The target is a DUF2007 domain-containing protein from Tautonia, possibly just one domain of it: MDNEELTPCYQALSLMEAKFIADQLNAEGIKAISDGQDMQDFLGPWEGNPRVYVRRVDIPRAEKWLAEYEKNRKRHADEDAARGQ

The starting binder is a nanobody (VHH): QVQLQESGGGLVQPGGSLTLSCAASGYTDGIFVTGWFRQAPGKENEGVAAIRRSDGDTTYADSVKGRFTISRDNAKDTVYLRMNSLKPEDTAIYYCASLVVDLEDLETDEYWGQGTQVTVSS

The two are predicted to dock like this:
Amino acid sequence: MDNEELTPCYQALSLMEAKFIADQLNAEGIKAISDGQDMQDFLGPWEGNPRVYVRRVDIPRAEKWLAEYEKNRKRHADEDAARGQ
Amino acid sequence: QVQLQESGGGLVQPGGSLTLSCAASGYTDGIFVTGWFRQAPGKENEGVAAIRRSDGDTTYADSVKGRFTISRDNAKDTVYLRMNSLKPEDTAIYYCASLVVDLEDLETDEYWGQGTQVTVSS
Repeated sequence: MDNEELTPCYQALSLMEAKFIADQLNAEGIKAISDGQDMQDFLGPWEGNPRVYVRRVDIPRAEKWLAEYEKNRKRHADEDAARGQ
Repeated sequence: QVQLQESGGGLVQPGGSLTLSCAASGYTDGIFVTGWFRQAPGKENEGVAAIRRSDGDTTYADSVKGRFTISRDNAKDTVYLRMNSLKPEDTAIYYCASLVVDLEDLETDEYWGQGTQVTVSS
């Protein structure tokens, strides 16, 4: 597989989350794109899970950032569930 | 550079079926998403269906769900739109379009076909 091949690195829960993650990866200097860009705007959300993509060579860097993101998302979800009592 | 060529349009009666084809050529390795769009006279261009290259997942406009199916030939750079239960309101010029990603910098470009006419007479 080519090191520059566009490779999915995350399955988001929504197009909004996918765009957010792509923006954050780009802010970290990791080039990324997400589902729902450009001509896709008119179609709305994909029926399946929207994805975030990076080049294959960037997967290790993206996975490190995503591991922290997922930990923080899980922690916030647990806190919200407890608070909703 | 990507070039897209539609085919399969024509005149059909309400309730009829057509299958449109979109053949891609050129730098097809960068194709990220291919979709079908349509424009009726005096109306805005609207999305009909799209298929994601990475996993073949699909999305449809509400107005065509259950009647239209987008698919891709695994061995060819060709995308299809099978249209069943056609209605007069499906009358439009149908366009194939692809979002293509430059794999070095992830810049994107849109490429559009020339369009194929579908007419559903009442």

The site on the target spans a helical stretch bearing Asp35, Asp38, Met39 and Phe42, strand residues such as Leu6, Arg51 and Tyr53, and loops carrying Glu4, Ile33 and Trp46. Numbering runs sequentially along each chain, with no antibody scheme. All structures and outcomes here are model predictions, and experiments might show something different. Each round makes substitutions in the incumbent, the best binder so far.

Q: In the binder's CDR2, Ala50 rests on target Trp46, Ile51 grazes it, and Asp55 forms a salt bridge with target Arg51. CDR3 Asp105 brushes target Lys31. Does A50H/I51Y/D55S/D105V weaken the interaction?

A: No, the predicted interaction is essentially unaffected, and the starting design stays. The pose shifts and His50 hydrogen-bonds to target Leu43, Trp46 and Glu47, while the other three new residues make no lasting contact. The new bonds may offset the lost salt bridge.

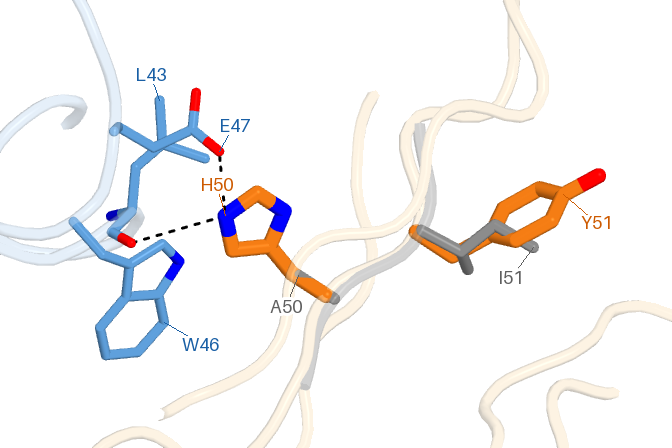
A50H/I51Y near target Leu43, Trp46 and Glu47, with the old binder laid onto the new pose, old side chains gray, new ones orange and target residues blue. Each close-up shows one of several predicted models, with close polar atoms joined by dashes; the text follows the consensus of the predictions, so the two can differ.

Q: In CDR1, Gly30 has no steady partner, and Phe32 lies against target Leu6, Ile33 and Tyr53. Does G30Y/F32L leave the binder binding better or worse?

A: Better, by prediction, and this becomes the incumbent. In a shifted pose, Tyr30 packs against target Glu4 and Leu32 keeps only target Tyr53. Tyrosine adds surface where glycine had none, and the smaller leucine may let the loop settle, but their shares cannot be separated.

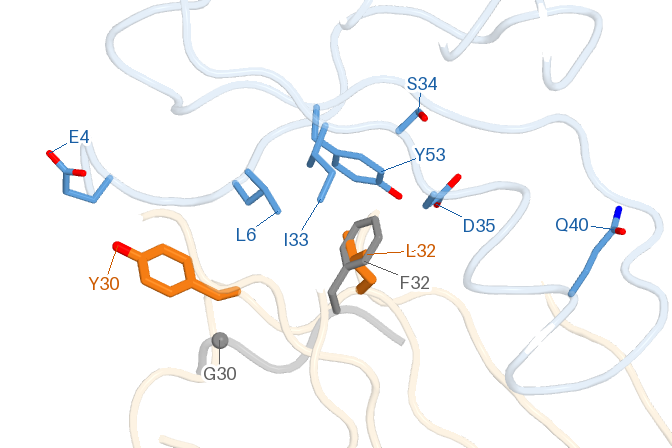
G30Y/F32L with target Glu4, Leu6, Ile33 and Tyr53.

Q: Binder Tyr30 meets target Glu4, and Asp55 pairs with target Arg51. In CDR3, Val101 contacts target Leu6 and Ile33, and Leu106 skims target Asn26 and Lys31 to Ile33. Does Y30R/D55Q/V101L/L106W weaken or strengthen the grip?

A: It weakens the modelled grip and is dropped. Arg30 only grazes target Leu6, Gln55 trades the salt bridge for a hydrogen bond, Leu101 keeps the same partners, and Trp106 lies on target Lys31, Ala32 and Arg55. Losing the tyrosine's packing may contribute, as may the extra bulk in CDR3.

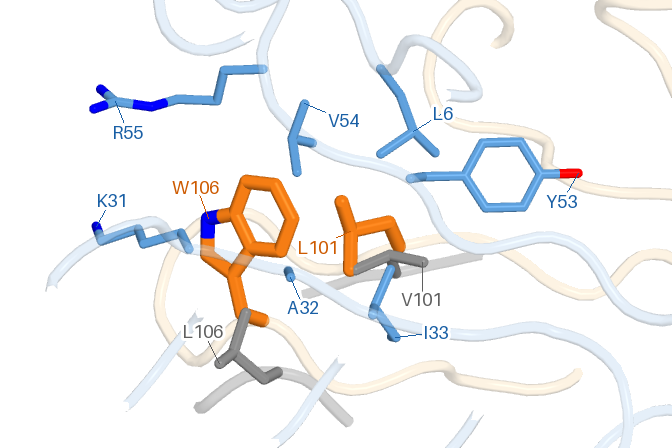
V101L/L106W with target Leu6, Lys31, Ile33 and Arg55.

Q: CDR3 Glu107 makes only glancing contact with target Ile33. Is E107D an upgrade for binding?

A: No, it is predicted to be a sideways move, so the incumbent holds. Asp107 sits near the like charge of target Asp38, while binder Leu103 and Leu106 pick up packing. These effects may cancel, or the position may matter little.

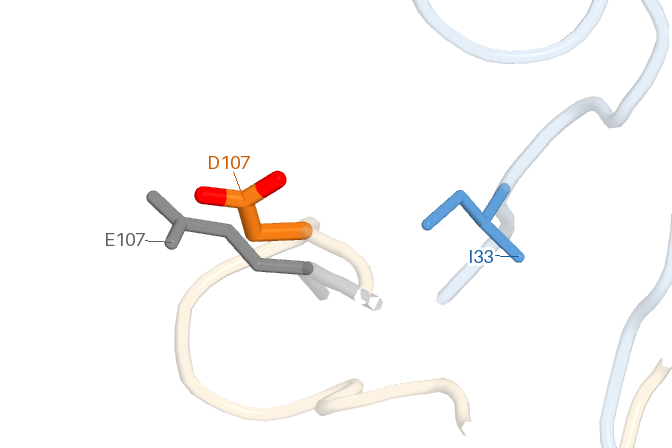
E107D beside target Ile33.

Q: CDR2 Thr59 leans on target Trp46, and CDR3 Ser98 just reaches target Phe42. Would you expect T59I/S98F to loosen the hold?

A: No, the computed hold is unchanged, and neither substitution is kept. Ile59, branched like threonine, still leans on the tryptophan. Phe98 hardly meets the target, so its ring probably adds little buried surface.

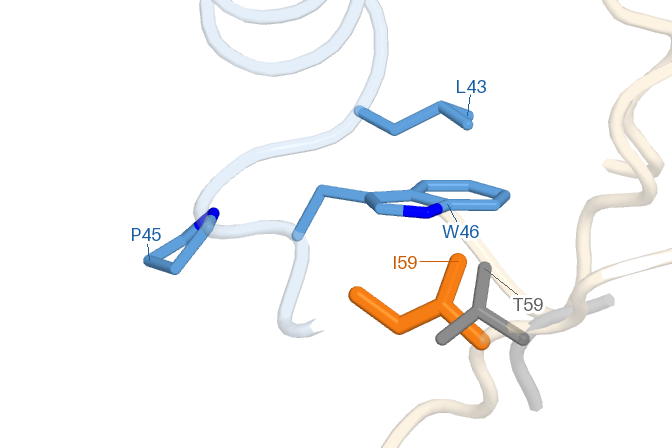
T59I with target Leu43, Pro45 and Trp46.

Q: Binder Tyr30 and Leu32 contact target Glu4 and Tyr53 respectively, and Thr58 grazes target Trp46. CDR2 Arg52 forms a salt bridge with target Asp35, packs against target Trp46 and Arg51, and hydrogen-bonds to the backbone of target Asn49. Does Y30F/L32E/R52D/T58V weaken the interaction?

A: Yes, the predicted interaction weakens, and the set is discarded. Phe30 keeps its partner and Val58 has none. Asp52 pairs with target Arg51 but gives up the arginine's other contacts, while Glu32 lands near target Asp35. That acid has lost a positive partner and gained a negative neighbour, a likely cost.

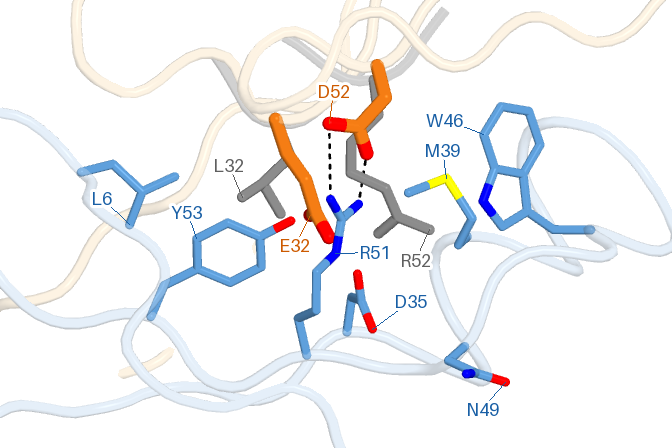
L32E/R52D with target Asp35, Trp46, Arg51 and Tyr53.

Q: In CDR2, Arg53 forms a salt bridge with target Glu5, and Ser54 touches target Pro8 and hydrogen-bonds to target Tyr53. Is predicted binding better or worse with R53K/S54Y?

A: Neither; it looks about equal, and the incumbent remains. Lys53 finds no steady partner, and Tyr54 keeps only the proline contact. The two lost polar links seem dispensable here, perhaps because water competes for them.

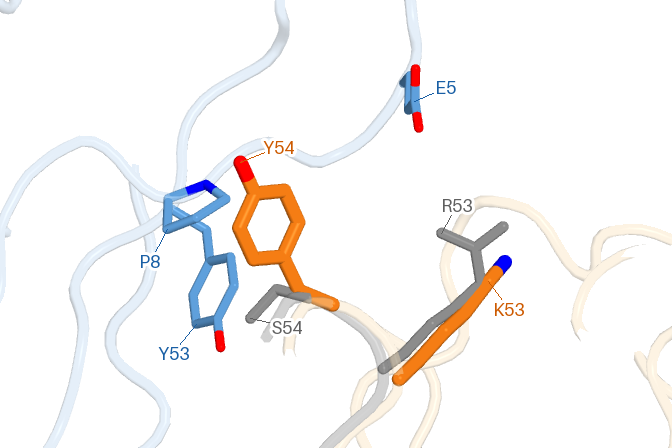
R53K/S54Y with target Glu5, Pro8 and Tyr53.

Q: Binder Asp29 lies near the like charges of target Asp2 and Glu5, Leu32 rests on target Tyr53, Arg53 pairs with target Glu5, and CDR3 Thr108 hydrogen-bonds to target Asp38. Does D29N/L32F/R53S/T108G weaken or strengthen the grip?

A: The model says it weakens it, so nothing carries forward. The pose shifts, and Asn29, Ser53 and Gly108 lose touch with the target. Phe32 reaches target Leu6, Ser34, Asp35 and Tyr53, but binder Tyr30 leaves target Glu4. The restored ring may unsettle CDR1, and glycine offers no side chain to target Asp38.

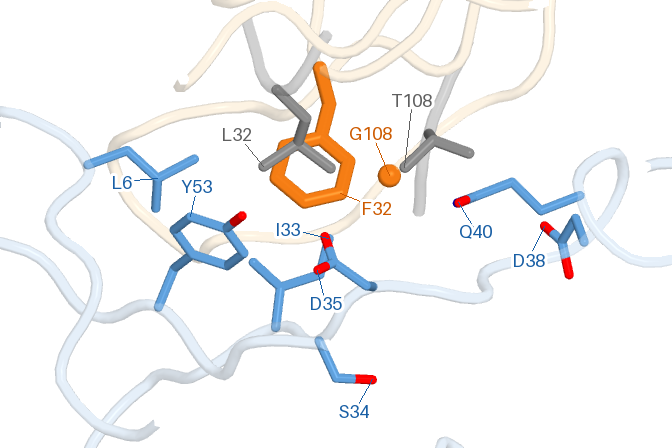
L32F/T108G with target Leu6, Asp35, Asp38 and Tyr53.

Q: Binder Ser98 has only a slight contact with target Phe42. Is S98R an upgrade?

A: No, the prediction is a sideways move, and serine stays. Arg98 scarcely reaches the target either. Since phenylalanine behaved alike, this side chain probably points away from the interface.

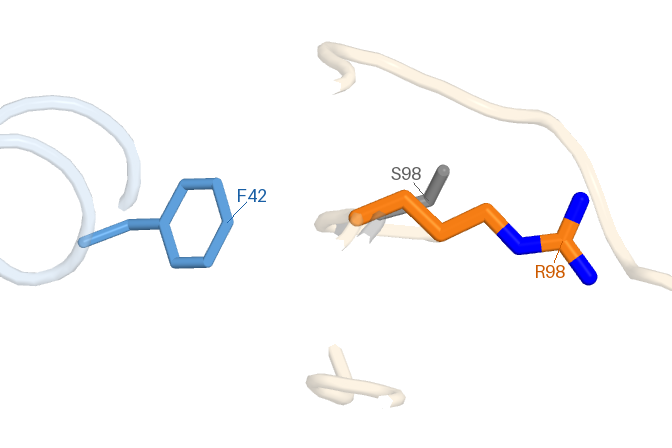
S98R beside target Phe42.

Q: Binder Arg52 engages target Asp35, Trp46, Asn49 and Arg51. In CDR3, Ala97 and Glu110 lie against target Phe42, while Leu103 touches target Arg55 and bonds through its backbone to target Lys31. Would R52G/A97L/L103I/E110K loosen the hold?

A: Yes, the computed hold loosens, and the incumbent stands. Gly52 and Lys110 have no steady contacts, Leu97 stays on target Phe42, and Ile103 keeps the backbone bond. Both designs lacking Arg52 fare worse, which points to that arginine, though neither isolates it.

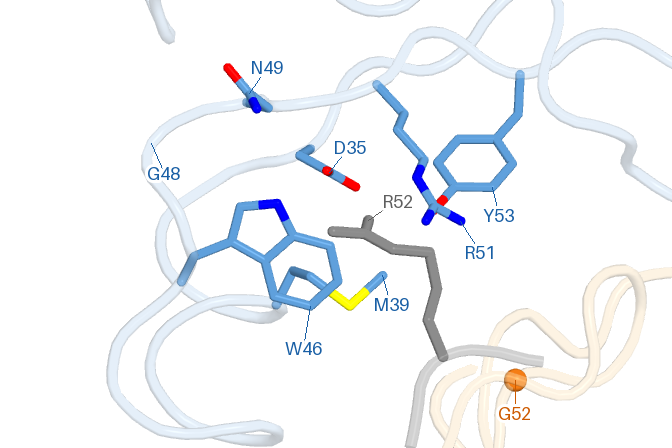
R52G with target Asp35, Trp46, Asn49 and Arg51.

Q: CDR3 Leu99 packs against target Asp38 and Phe42. Does L99I weaken the interaction?

A: No, the predicted interaction tightens, giving a new incumbent. Ile99 keeps the phenylalanine and leaves the aspartate, while binder Ala50 gains target Phe42 and binder Arg52 gains target Met39. Branching nearer the backbone may seat the binder better in this particular design.

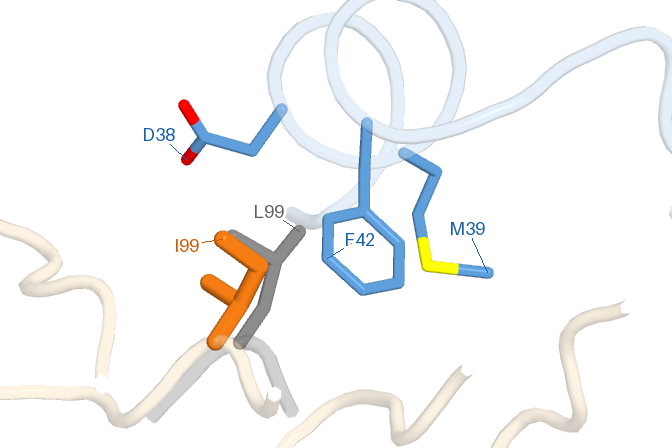
L99I with target Asp38, Met39 and Phe42.

Q: CDR1 Val33 sits on target Met39, Phe42 and Trp46, with binder Thr34 grazing that phenylalanine. Binder Glu107 brushes target Ile33, and Thr108 touches target Asp38. Does V33L/T34S/E107V/T108R leave binding better or worse?

A: Better in the model, and all four carry forward. Leu33 keeps the hydrophobic patch and extends to target Asp38. Arg108 forms a salt bridge with that aspartate, packs against target Ile33 and hydrogen-bonds to the backbone of target Ser34. Binder Ser34 and Val107 contribute little contact, so fuller packing and the new charge pair are the likelier causes.

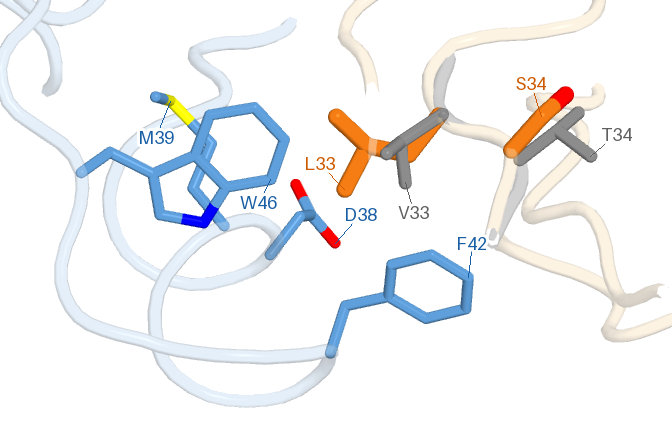
V33L/T34S with target Asp38, Met39, Phe42 and Trp46.

Q: Binder Arg53 pairs with target Glu5, and Ser54 hydrogen-bonds to target Arg51 and Tyr53. Binder Leu103 now nestles among target Leu6, Ile33, Val54 and Arg55, and Arg108 holds target Asp38. Does R53F/S54P/L103Q/R108E weaken or strengthen the grip?

A: It greatly weakens the predicted grip and is rejected. Phe53 has no steady partner, Pro54 loses the hydrogen bonds, and Gln103 and Glu108 only skim the target. Polar glutamine suits a largely hydrophobic patch poorly, and glutamate cannot pair with an aspartate, so several losses probably add up.

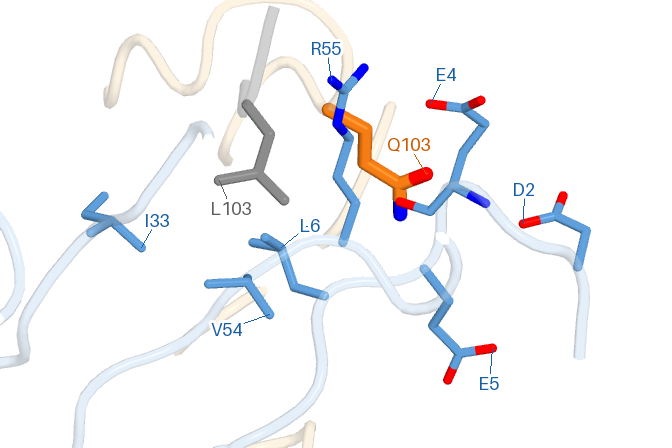
L103Q with target Leu6, Ile33, Val54 and Arg55.

Q: Binder Ile99 rests on target Phe42, and Leu106 skims target Asn26 and Lys31 to Ile33. Is I99L/L106F an upgrade?

A: No, it computes as a sideways move and is not adopted. Leu99 regains target Asp38 and Phe106 packs against target Lys31 and Ile33, but binder Val101 and Arg108 lose some packing. The gains and losses may balance.

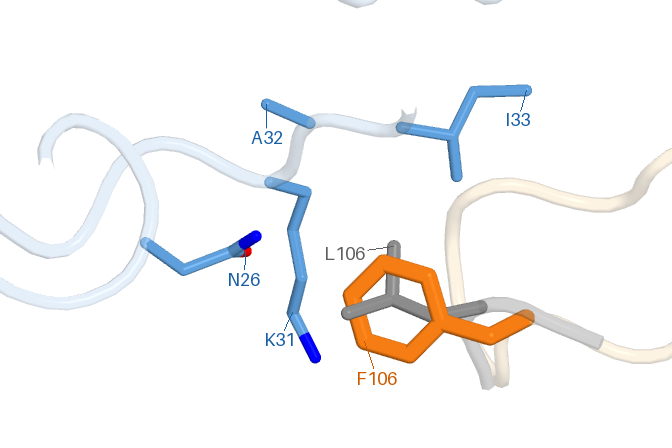
L106F with target Asn26, Lys31, Ala32 and Ile33.

Q: Binder Asp55 pairs with target Arg51, Ala97 touches target Phe42, Glu104 bonds through its backbone to target Lys31, and Leu106 lies lightly near that lysine. Would you expect D55W/A97I/E104D/L106I to loosen the hold?

A: Yes, the modelled hold loosens sharply, and the incumbent is retained. Trp55 has no steady contact, Ile97 stays on target Phe42, Asp104 adds a salt bridge to target Arg55, and Ile106 remains peripheral. The contacts do not explain so large a drop, since the Asp55 bridge also vanished in round one without net cost.

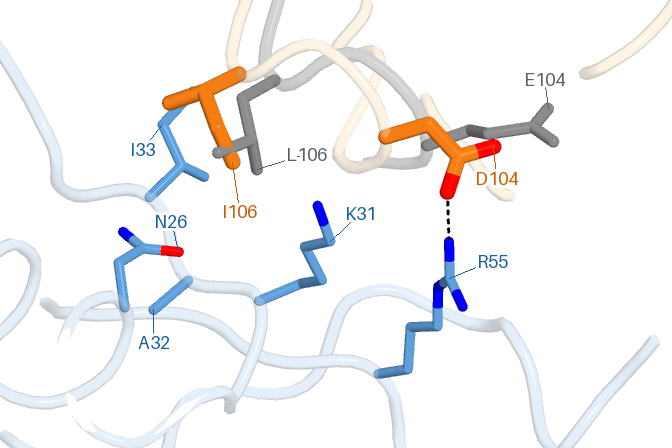
E104D/L106I with target Lys31, Ile33 and Arg55.

Q: Binder Asp29 touches target Glu5 and shares a backbone hydrogen bond with target Leu6. Binder Ser34 grazes target Phe42, Asp57 contacts target Trp46 and Gly48, and Arg108 engages target Ile33, Ser34 and Asp38. Does D29S/S34T/D57S/R108T weaken the interaction?

A: Yes, the predicted weakening is large, and none is kept. Ser29 disengages, while Thr34, Ser57 and Thr108 make only faint contacts. Threonine is too short and lacks the charge to replace Arg108, a likely cause alongside the bonds lost at binder positions 29 and 57.

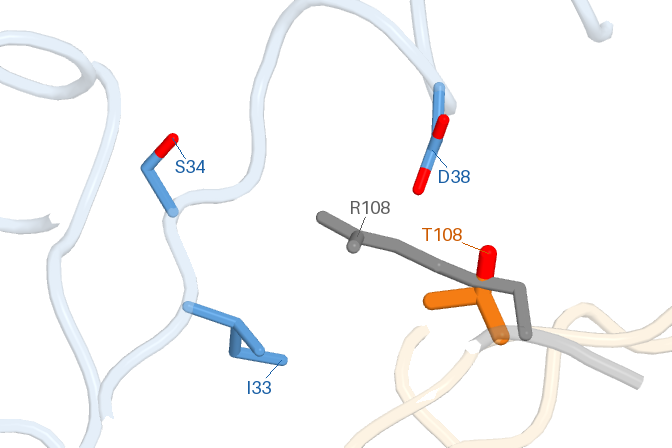
R108T with target Ile33, Ser34 and Asp38.

Q: Binder Ile99 has target Phe42 as its one packing partner. Is binding better or worse with I99L alone?

A: Neither; predicted binding is about equal, so isoleucine stays. Leu99 touches target Asp38 again, while binder Arg108 loses its backbone hydrogen bond. Isoleucine's earlier advantage apparently depends on its surroundings, which now include binder Leu33 and Arg108.

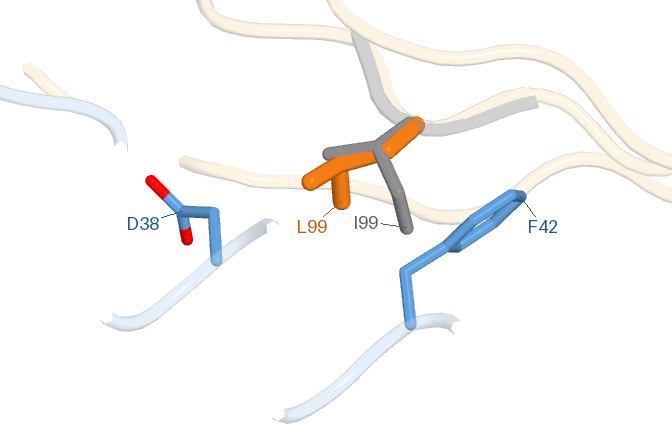
I99L with target Asp38 and Phe42.

Q: Binder Leu32 contacts target Leu6, Asp35, Asp38 and Tyr53, and Leu33 covers target Asp38, Met39, Phe42 and Trp46. Binder Ser54 hydrogen-bonds to target Arg51 and Tyr53, and the Glu104 backbone to target Lys31. Does L32K/L33F/S54M/E104Y weaken or strengthen the grip?

A: It weakens the computed grip severely and is set aside. Lys32 forms salt bridges with both aspartates, Phe33 keeps the hydrophobic patch, Met54 swaps hydrogen bonds for packing on target Glu5 and Pro8, and Tyr104 keeps the backbone bond. Binder Arg52 loses target Met39 and Asn49. Crowding, or the cost of burying a lysine, may outweigh the new bridges.

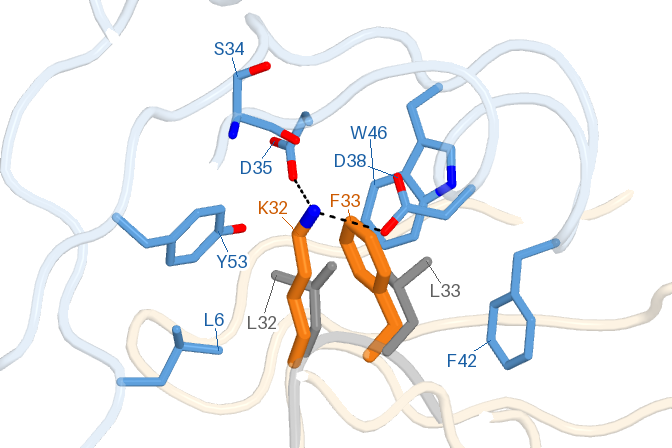
L32K/L33F with target Asp35, Asp38, Phe42 and Trp46.

The best design is the one from round twelve, carrying G30Y/F32L/V33L/T34S/L99I/E107V/T108R. It is predicted to bind far better than the start, with a confidently modelled interface: QVQLQESGGGLVQPGGSLTLSCAASGYTDYILLSGWFRQAPGKENEGVAAIRRSDGDTTYADSVKGRFTISRDNAKDTVYLRMNSLKPEDTAIYYCASIVVDLEDLVRDEYWGQGTQVTVSS

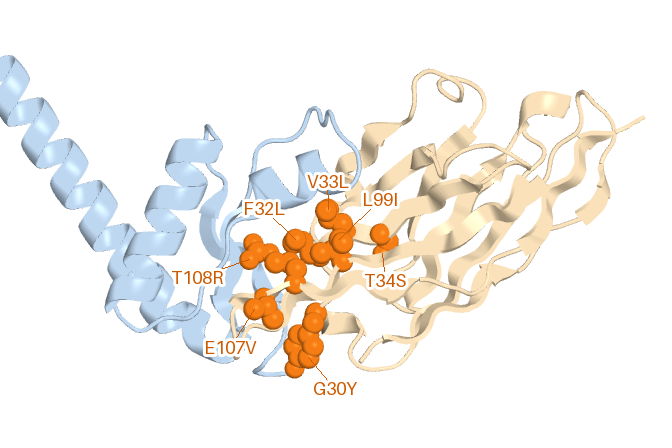
The whole final complex, with the target pale blue, the binder pale orange and side chains that differ from the start as orange spheres.

The predictions favor hydrophobic cover on two target patches. Binder Leu33 lies over target Met39, Phe42 and Trp46, backed by Phe37, Ala50, Ala97 and isoleucine or leucine at 99. Binder Val101 and Leu103 cover target Leu6 and Ile33. They also favor arginines at binder positions 52 and 108, long enough to pair with target Asp35 and Asp38 while packing and reaching the target's backbone. In CDR1, tyrosine at 30 with leucine at 32 is preferred, whereas binder position 98 tolerates very different side chains.

The models disfavor acidic or short residues at binder positions 52 and 108, a charge at 32 and glutamine at 103. Most of this evidence comes from grouped substitutions, so individual blame is uncertain, and an added salt bridge is no guarantee of better predicted binding.